# Reading the interface between a minibinder and an MmcQ-like protein

An arginine on one of the target's strands marks this site, with a lysine and a histidine-bearing loop close by. The target is an MmcQ-like protein from Actinomycetes, and the binder is a helical minibinder of 94 residues.

Target sequence: MTPEEVGRYAESLPDVKRKGTESRPGWYVHDRLVARLHDENTLVIRVPLSRRDSLLERYPDSFGVPPRMEAHHKVEAYLDRAQPREVCEAIDLAWQMQAE

Starting binder: NEYDIAMLRSIILHLEDQLRNPDEDFDPQDFEDNAVVAQAIIERELGGRSEAIDREFRRLRDMQRRGLQRSPEFRRVLRRLIRLMRRAPRRVRQ

The two are predicted to dock like this:
């Protein structure tokens, strides 16, 4: 999945806005982070810890824990390894948490 | 326990990164995540919340919402919080 495809999907969700720089875009709902591109192959997604644990269990090659963020409600998706549906699932979970 | 100590260390390392790189993309919710987890550990291992740690986390969050993460006061509060957090693992070992 490419960064452009990530943006197209995230921006299709209600009230999601793109912010940040051209090379490091982020997607926000109500000024709360949904996802942010760390680099071309790594997307950081704000999901509940319990859902992060589930994603890591089900898709161990597609997701990891961002360095030094073990305590944070965040997962990183590896865009060069993950299936689009797996990344979209994580983005949906993030939107659900942040849109409250 | 070793999981709690490792988690506190992870929080400390994140706070030290914020001290070194104040202009990185900061997510204000990271302070809330850190505060919730740190105080849950402190309650489990030390029998009560630390008011001092709570106060410093609140100060940092409030200053970041005001765009003050580059100020000398933000750095001073952050250093104090890191010092408080580093002392907590020693007390957990008891």
């Amino acid at each position: 999945m490419t960064p452009e495809e990530v943006g197209r999907y995230a921006e299709s969700l209600p009230d999601v806005k793109r912010k940040g720089t051209e090379s490091r875009p982020g997607w926000y709902v109500h000024d709360r982070l949904v996802a942010r591109l760390h680099d071309e192959n790594t997307l950081v997604i704000r999901v509940p810890l319990s859902r992060r644990d589930s994603l890591l269990e089900r898709y161990p090659d597609s997701f990891g824990v961002p360095p030094r963020m073990e305590a944070h409600h965040k997962v990183e998706a590896y865009l060069d390894r993950a299936q689009p549906r797996e990344v979209c699932e994580a983005i949906d979970l993030a939107w659900q948490m942040q849109a409250e | 326990n070793e999981y709690d100590i490792a988690m506190l260390r992870s929080i400390i390392l994140h706070l030290e990164d914020q001290l070194r790189n104040p202009d990185e993309d900061f997510d204000p919710q990271d302070f809330e995540d850190n505060a919730v987890v740190a105080q849950a550990i402190i309650e489990r291992e030390l029998g009560g919340r630390s008011e001092a740690i709570d106060r410093e986390f609140r100060r940092l969050r409030d200053m970041q919402r005001r765009g003050l993460q580059r100020s000398p006061e933000f750095r001073r509060v952050l250093r104090r919080l890191i010092r408080l957090m580093r002392r907590a693992p020693r007390r957990v070992r008891q």

At the outset, the binder's first helix lies along target residues R68 to H72, the following loop passes target L33 and R36, and the second helix faces target R46, H72 and K74. Every structure and every effect on binding here is computed rather than measured. Each mutant is made from, and compared with, the best design so far, called the parent.

## 1. D25E/D27W

For D25E/D27W, the model expects binding to fall. In the parent's loop, D25 touches target R36, while D27 rests against target L33 and forms salt bridges with R46 and K74. The mutant cannot be placed reliably. A bulky, neutral tryptophan would forfeit those salt bridges, though the longer acid at position 25 may share the blame.

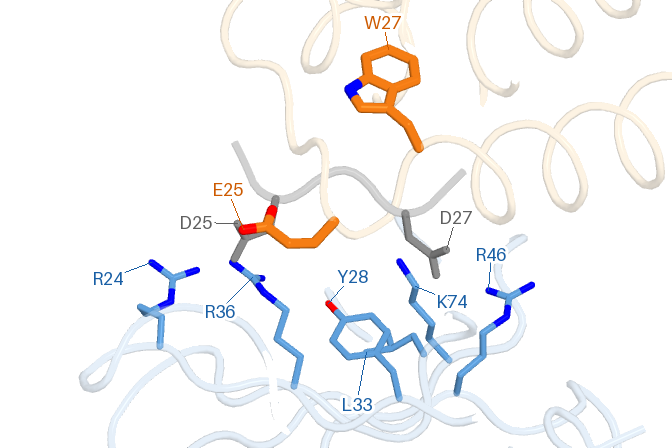
D25E/D27W near target L33, R36, R46 and K74, with old side chains gray, new ones orange and target residues blue. Dashes in these pictures mark polar contacts in a single prediction; the discussion ignores those that don't recur across predictions.

## 2. H14M/D17E

As for H14M/D17E, the binder ends up with weaker predicted binding. On helix 1, the parent's H14 leans on target M69 and H72, and D17 pairs with target R68. Losing the ring or lengthening the acid could spoil that fit, but the modelled complex is too uncertain to say which.

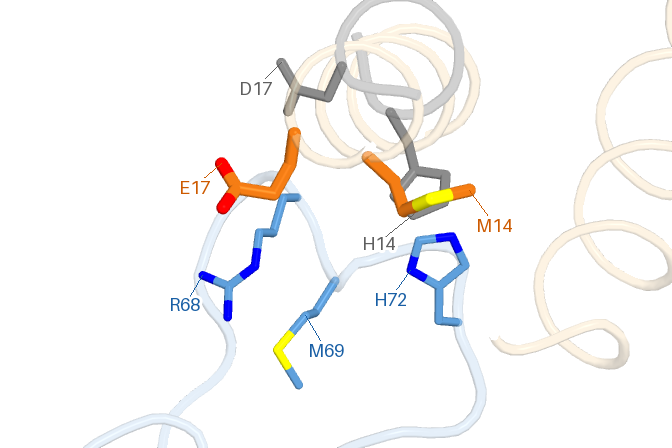
H14M/D17E beside target R68, M69 and H72.

## 3. D30L

When introduced into this binder, D30L is predicted to impair binding severely. D30, on helix 2, bridges target R46 and K74 and lies against H72. With leucine, no dependable binding arrangement emerges, plausibly because a hydrocarbon side chain cannot balance those neighboring positive charges.

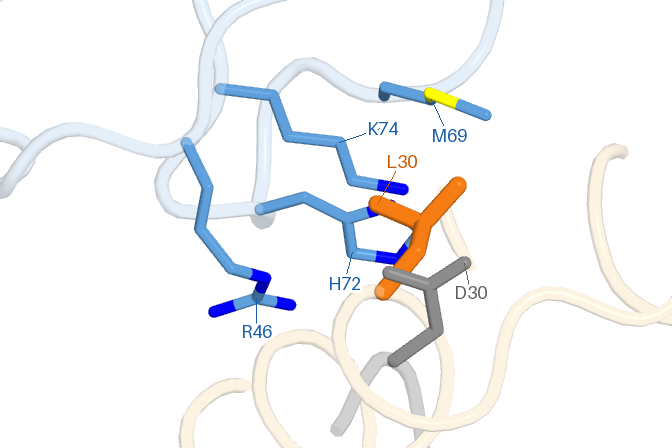
D30L laid onto the parent's pose, with target R46, M69, H72 and K74.

## 4. L13E/F26D/E56A

The computed consequence of L13E/F26D/E56A for complex formation is a gain. In the loop, F26 only grazes target R36, whereas D26 hydrogen-bonds to it through the binder's backbone. E13 gives up leucine's contact with target R68, and position 56, on helix 3, has no lasting target contact either way.

Elsewhere, binder E24 pairs with target R24, binder H14 leaves target M69, and binder S10 trades its bonds with target R68 and E70 for the backbone of P67. A more acidic loop may suit this basic surface, but no single change can be credited. This mutant becomes the parent.

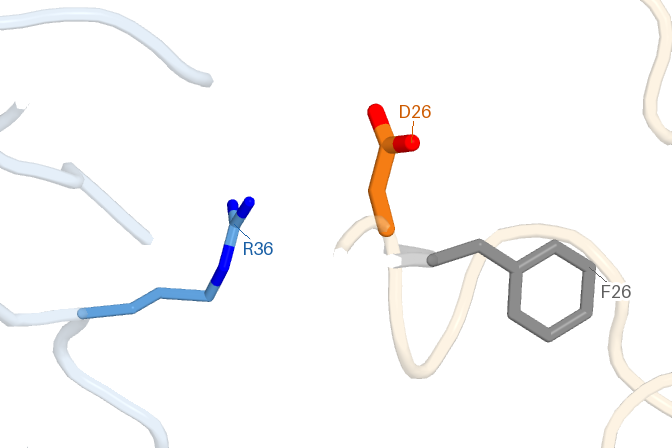
F26D next to target R36.

## 5. D27E

The sequence containing D27E is predicted to bind more loosely. Glutamate still touches target L33 but loses the salt bridges to R46 and K74, and new contacts from binder D25 to target R36 and H38 do not compensate. Since the charge is unchanged, the extra methylene probably puts the carboxylate in the wrong place.

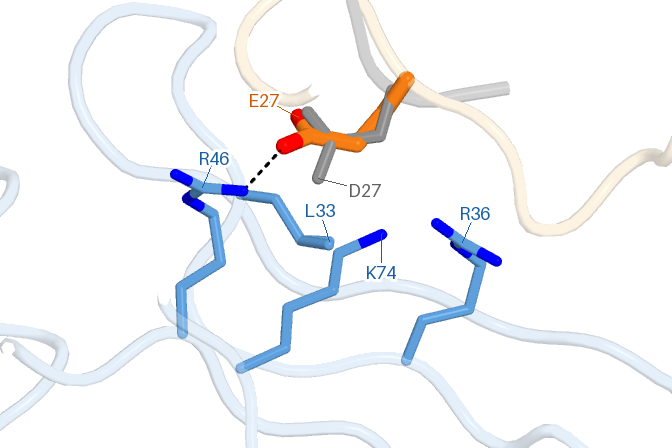
D27E among target L33, R36, R46 and K74.

## 6. M7Y/D25E/D27P

The model flags M7Y/D25E/D27P for a possible large loss of affinity. The parent's M7 sits against target E70 and A71, D25 has no persistent partner, and D27 engages target L33, R46 and K74. The mutant finds no convincing placement. Proline removes an acid and constrains the loop, and tyrosine may crowd helix 1, but their effects cannot be separated.

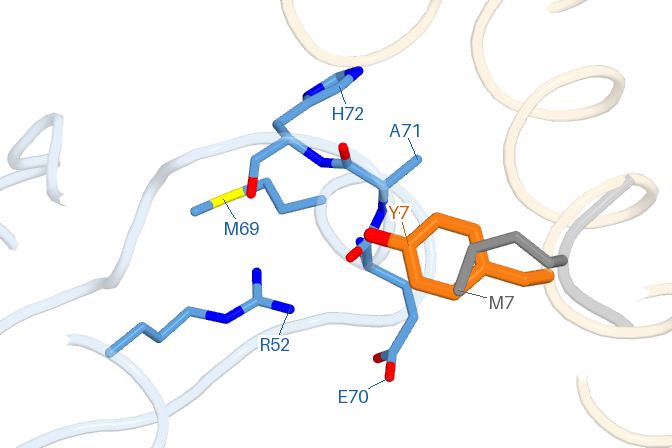
M7Y laid onto the parent's pose, near target M69, E70, A71 and H72.

## 7. D33L

For D33L, the model expects binding to fall sharply. On helix 2, D33 forms a salt bridge with target R46 and a hydrogen bond to the backbone of H73. Leucine touches target H73 and M97 but can make neither polar interaction, and its nonpolar contact is apparently a poor substitute.

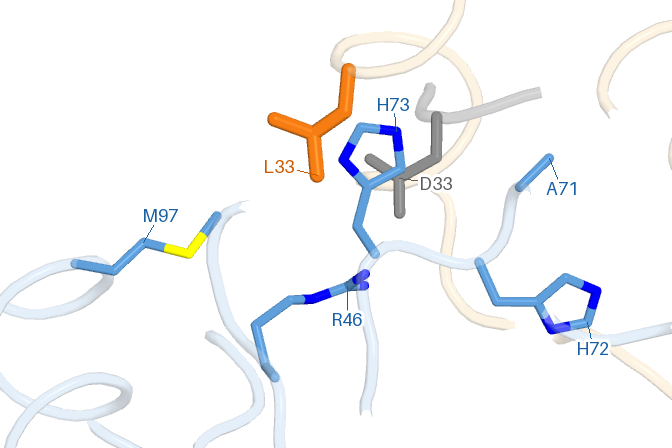
D33L with target R46, H72, H73 and M97.

## 8. A6R

As for A6R, the binder ends up binding far better in the prediction. Alanine on helix 1 makes no lasting contact, while arginine reaches target E70 and forms a salt bridge. Nearby, binder S10 gains a hydrogen bond to the backbone of E70, suggesting that the charge pair also helps seat the helix. A6R is carried forward.

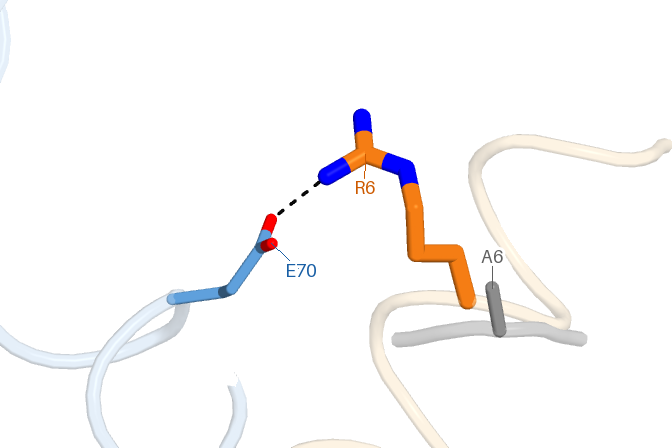
A6R beside target E70.

## 9. R6E/D30E

Introduced into the new parent, R6E/D30E is expected to impair binding greatly. Reversing the charge at position 6 removes the salt bridge to target E70. E30 keeps target K74 and H72 but loses R46, and binder S10 loses its hydrogen bonds to the target backbone. Either change could account for much of the damage.

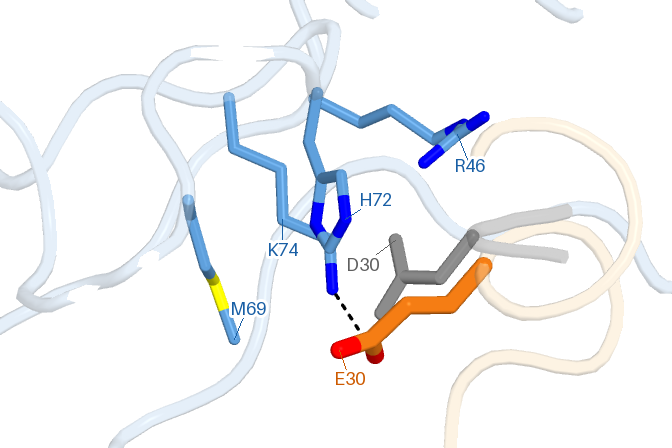
D30E with target R46, M69, H72 and K74.

## 10. Q18V

The predicted consequence of Q18V is a large loss of binding. Neither glutamine nor valine at this helix 1 position holds on to the target, so direct contacts do not explain it. The effect may be indirect, since binder R6 releases target E70 and binder S10 loses its bonds to the target backbone.

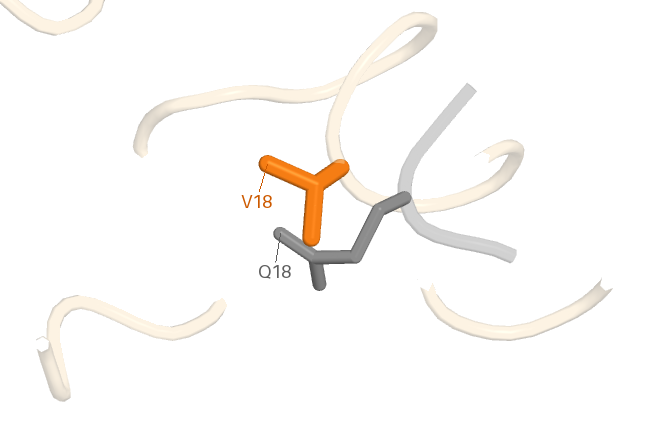
Q18V, with no target residue close enough to be drawn.

## 11. S10A

The sequence containing S10A binds more loosely in the model. The parent's serine hydrogen-bonds to the backbone of target P67 and E70, whereas alanine merely brushes P67. The hydroxyl seems to be what fastens this part of helix 1 to the target's main chain.

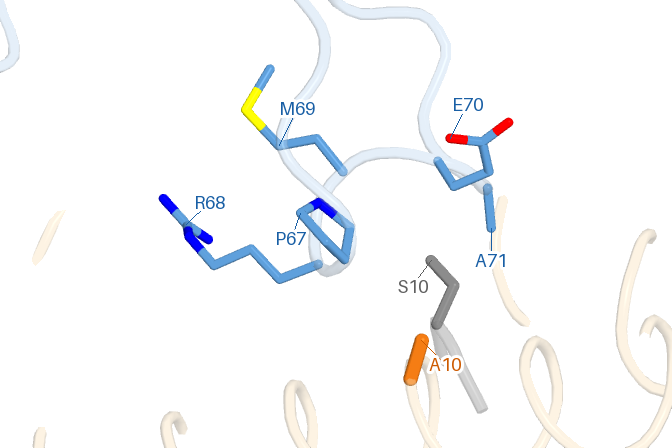
S10A facing target residues P67 to A71.

## 12. D26L

D26L raises the prospect of a large drop in predicted affinity. Leucine keeps the backbone hydrogen bond to target R36 but loses the salt bridge that aspartate makes with it in this parent. Binder D25 and D27 also lose packing against target H38 and K74, respectively, so the cost may spread along the loop.

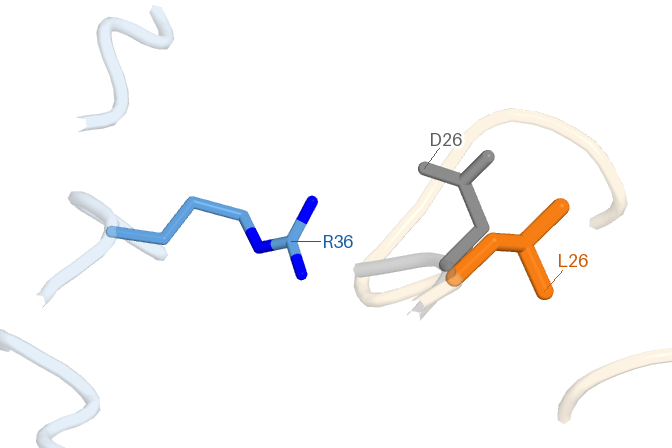
D26L next to target R36.

## 13. D30L

For D30L on the current parent, the model expects binding to fall steeply. As in mutant 3, removing the aspartate that pairs with target R46 and K74 leaves no trustworthy complex. The improvements accumulated elsewhere apparently cannot offset a leucine here.

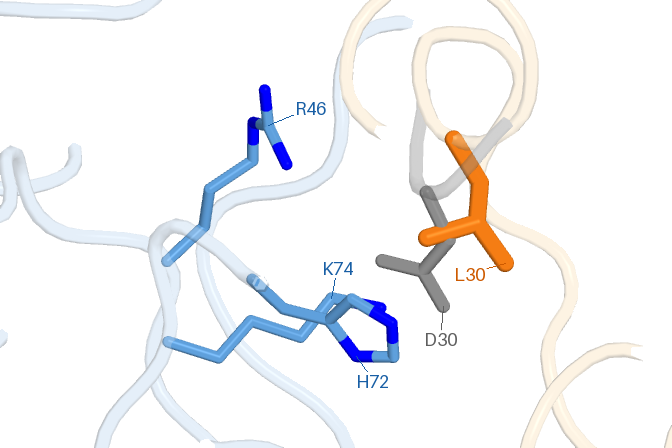
D30L beside target R46, H72 and K74.

## 14. E13L/Q18V

With E13L/Q18V, the binder ends up with better predicted binding. E13 touches only target R68, while the restored leucine covers both P67 and R68, plausibly favoring the proline ring and the arginine's aliphatic stem. V18 still has no stable target contact, and binder R6 adds packing against target E70.

Q18V alone fares far worse on this same parent, so leucine makes the difference when valine is present. Whether valine itself helps is unknown, and mutant 4 may have gained despite L13E. Both changes pass into the new parent.

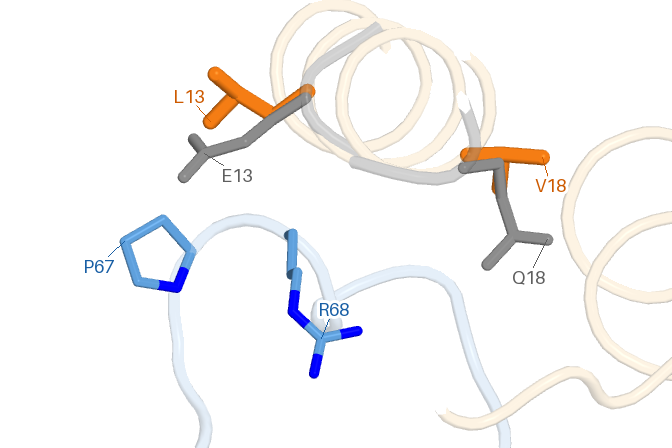
E13L/Q18V with target P67 and R68.

## 15. S10E/D26Q/D30R

When introduced together, S10E/D26Q/D30R badly impair modelled binding. No reliable complex forms, so the explanation rests on the parent's contacts. Glutamate replaces a small serine tucked against target P67 and E70, glutamine removes a negative charge near target R36, and arginine confronts target R46 and K74 with their own charge. Any of these could contribute.

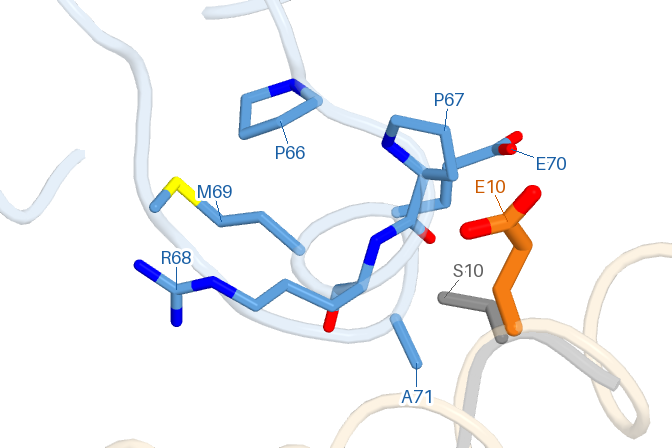
S10E laid onto the parent's pose, alongside target residues P66 to A71.

## 16. R6N/S10Q

The sequence containing R6N/S10Q is predicted to bind far more loosely. Asparagine, short and neutral, loses target E70. Glutamine only skims target R68, in place of serine's bonds to the target backbone. Binder M7, I11 and L13 also lose packing, which suggests that helix 1 shifts out of its seat.

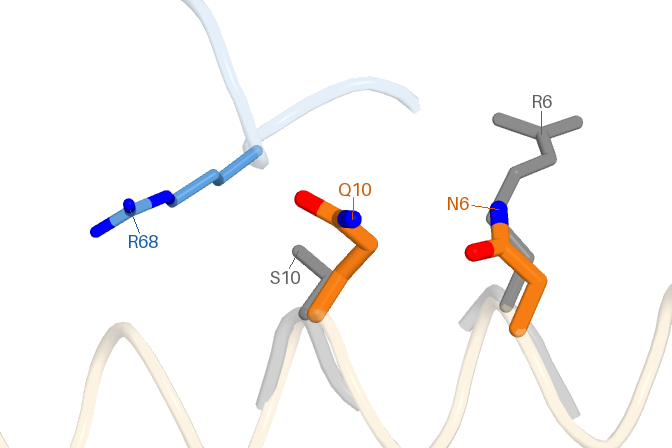
R6N/S10Q near target R68, with the parent laid onto the mutant's pose.

## 17. D30G

The model flags D30G for a possible loss of affinity. Glycine's backbone hydrogen-bonds to target H72, but this position's salt bridges to R46 and K74 are gone. The penalty is milder than leucine's on earlier parents, perhaps because glycine leaves room for adjustment: binder D25 now pairs with target K74. The parent stands.

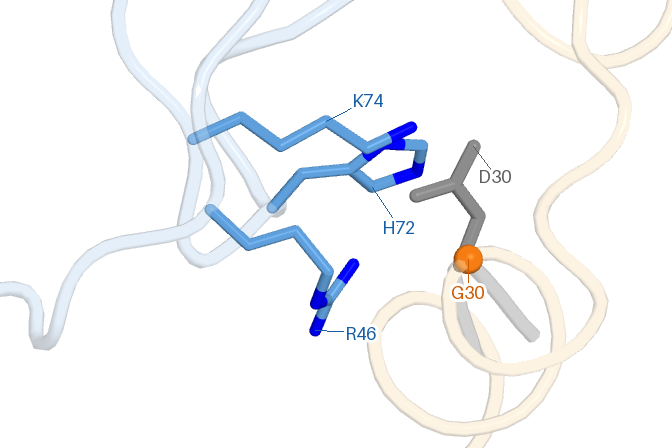
D30G with target R46, H72 and K74.

## The best design and what the target favors

Mutant 14 ranks highest, with a confidently modelled interface and far better predicted binding than the start, from which it differs by A6R/Q18V/F26D/E56A.

Final sequence: NEYDIRMLRSIILHLEDVLRNPDEDDDPQDFEDNAVVAQAIIERELGGRSEAIDRAFRRLRDMQRRGLQRSPEFRRVLRRLIRLMRRAPRRVRQ

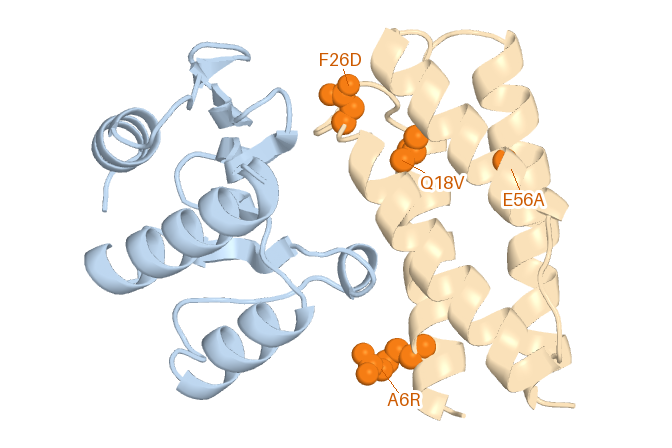
The whole final complex, with the target pale blue, the binder pale orange and side chains that differ from the start as orange spheres.

Above all, the predictions favor aspartates at binder positions 27, 30 and 33, gathered around target R46, with D27 and D30 also reaching K74. Length appears to matter along with charge, since even glutamate is a poorer fit at 27. Aspartate is also preferred to leucine at 26, beside target R36, although the final design retains only the backbone hydrogen bond there.

On helix 1, they favor arginine at 6 to meet target E70, a small hydroxyl at 10 for the target backbone, and leucine at 13 against target P67 and R68, at least alongside V18. Binder M7, I11 and V37 give target A71 a nonpolar cover, though none is tested alone.

The predictions argue against hydrophobic replacements for the interface aspartates, against giving up the positive charge at 6, and, less cleanly, against longer side chains at 10. They also urge care at position 18, where a residue with no steady target contact can still carry a large cost, depending on the rest of the helix.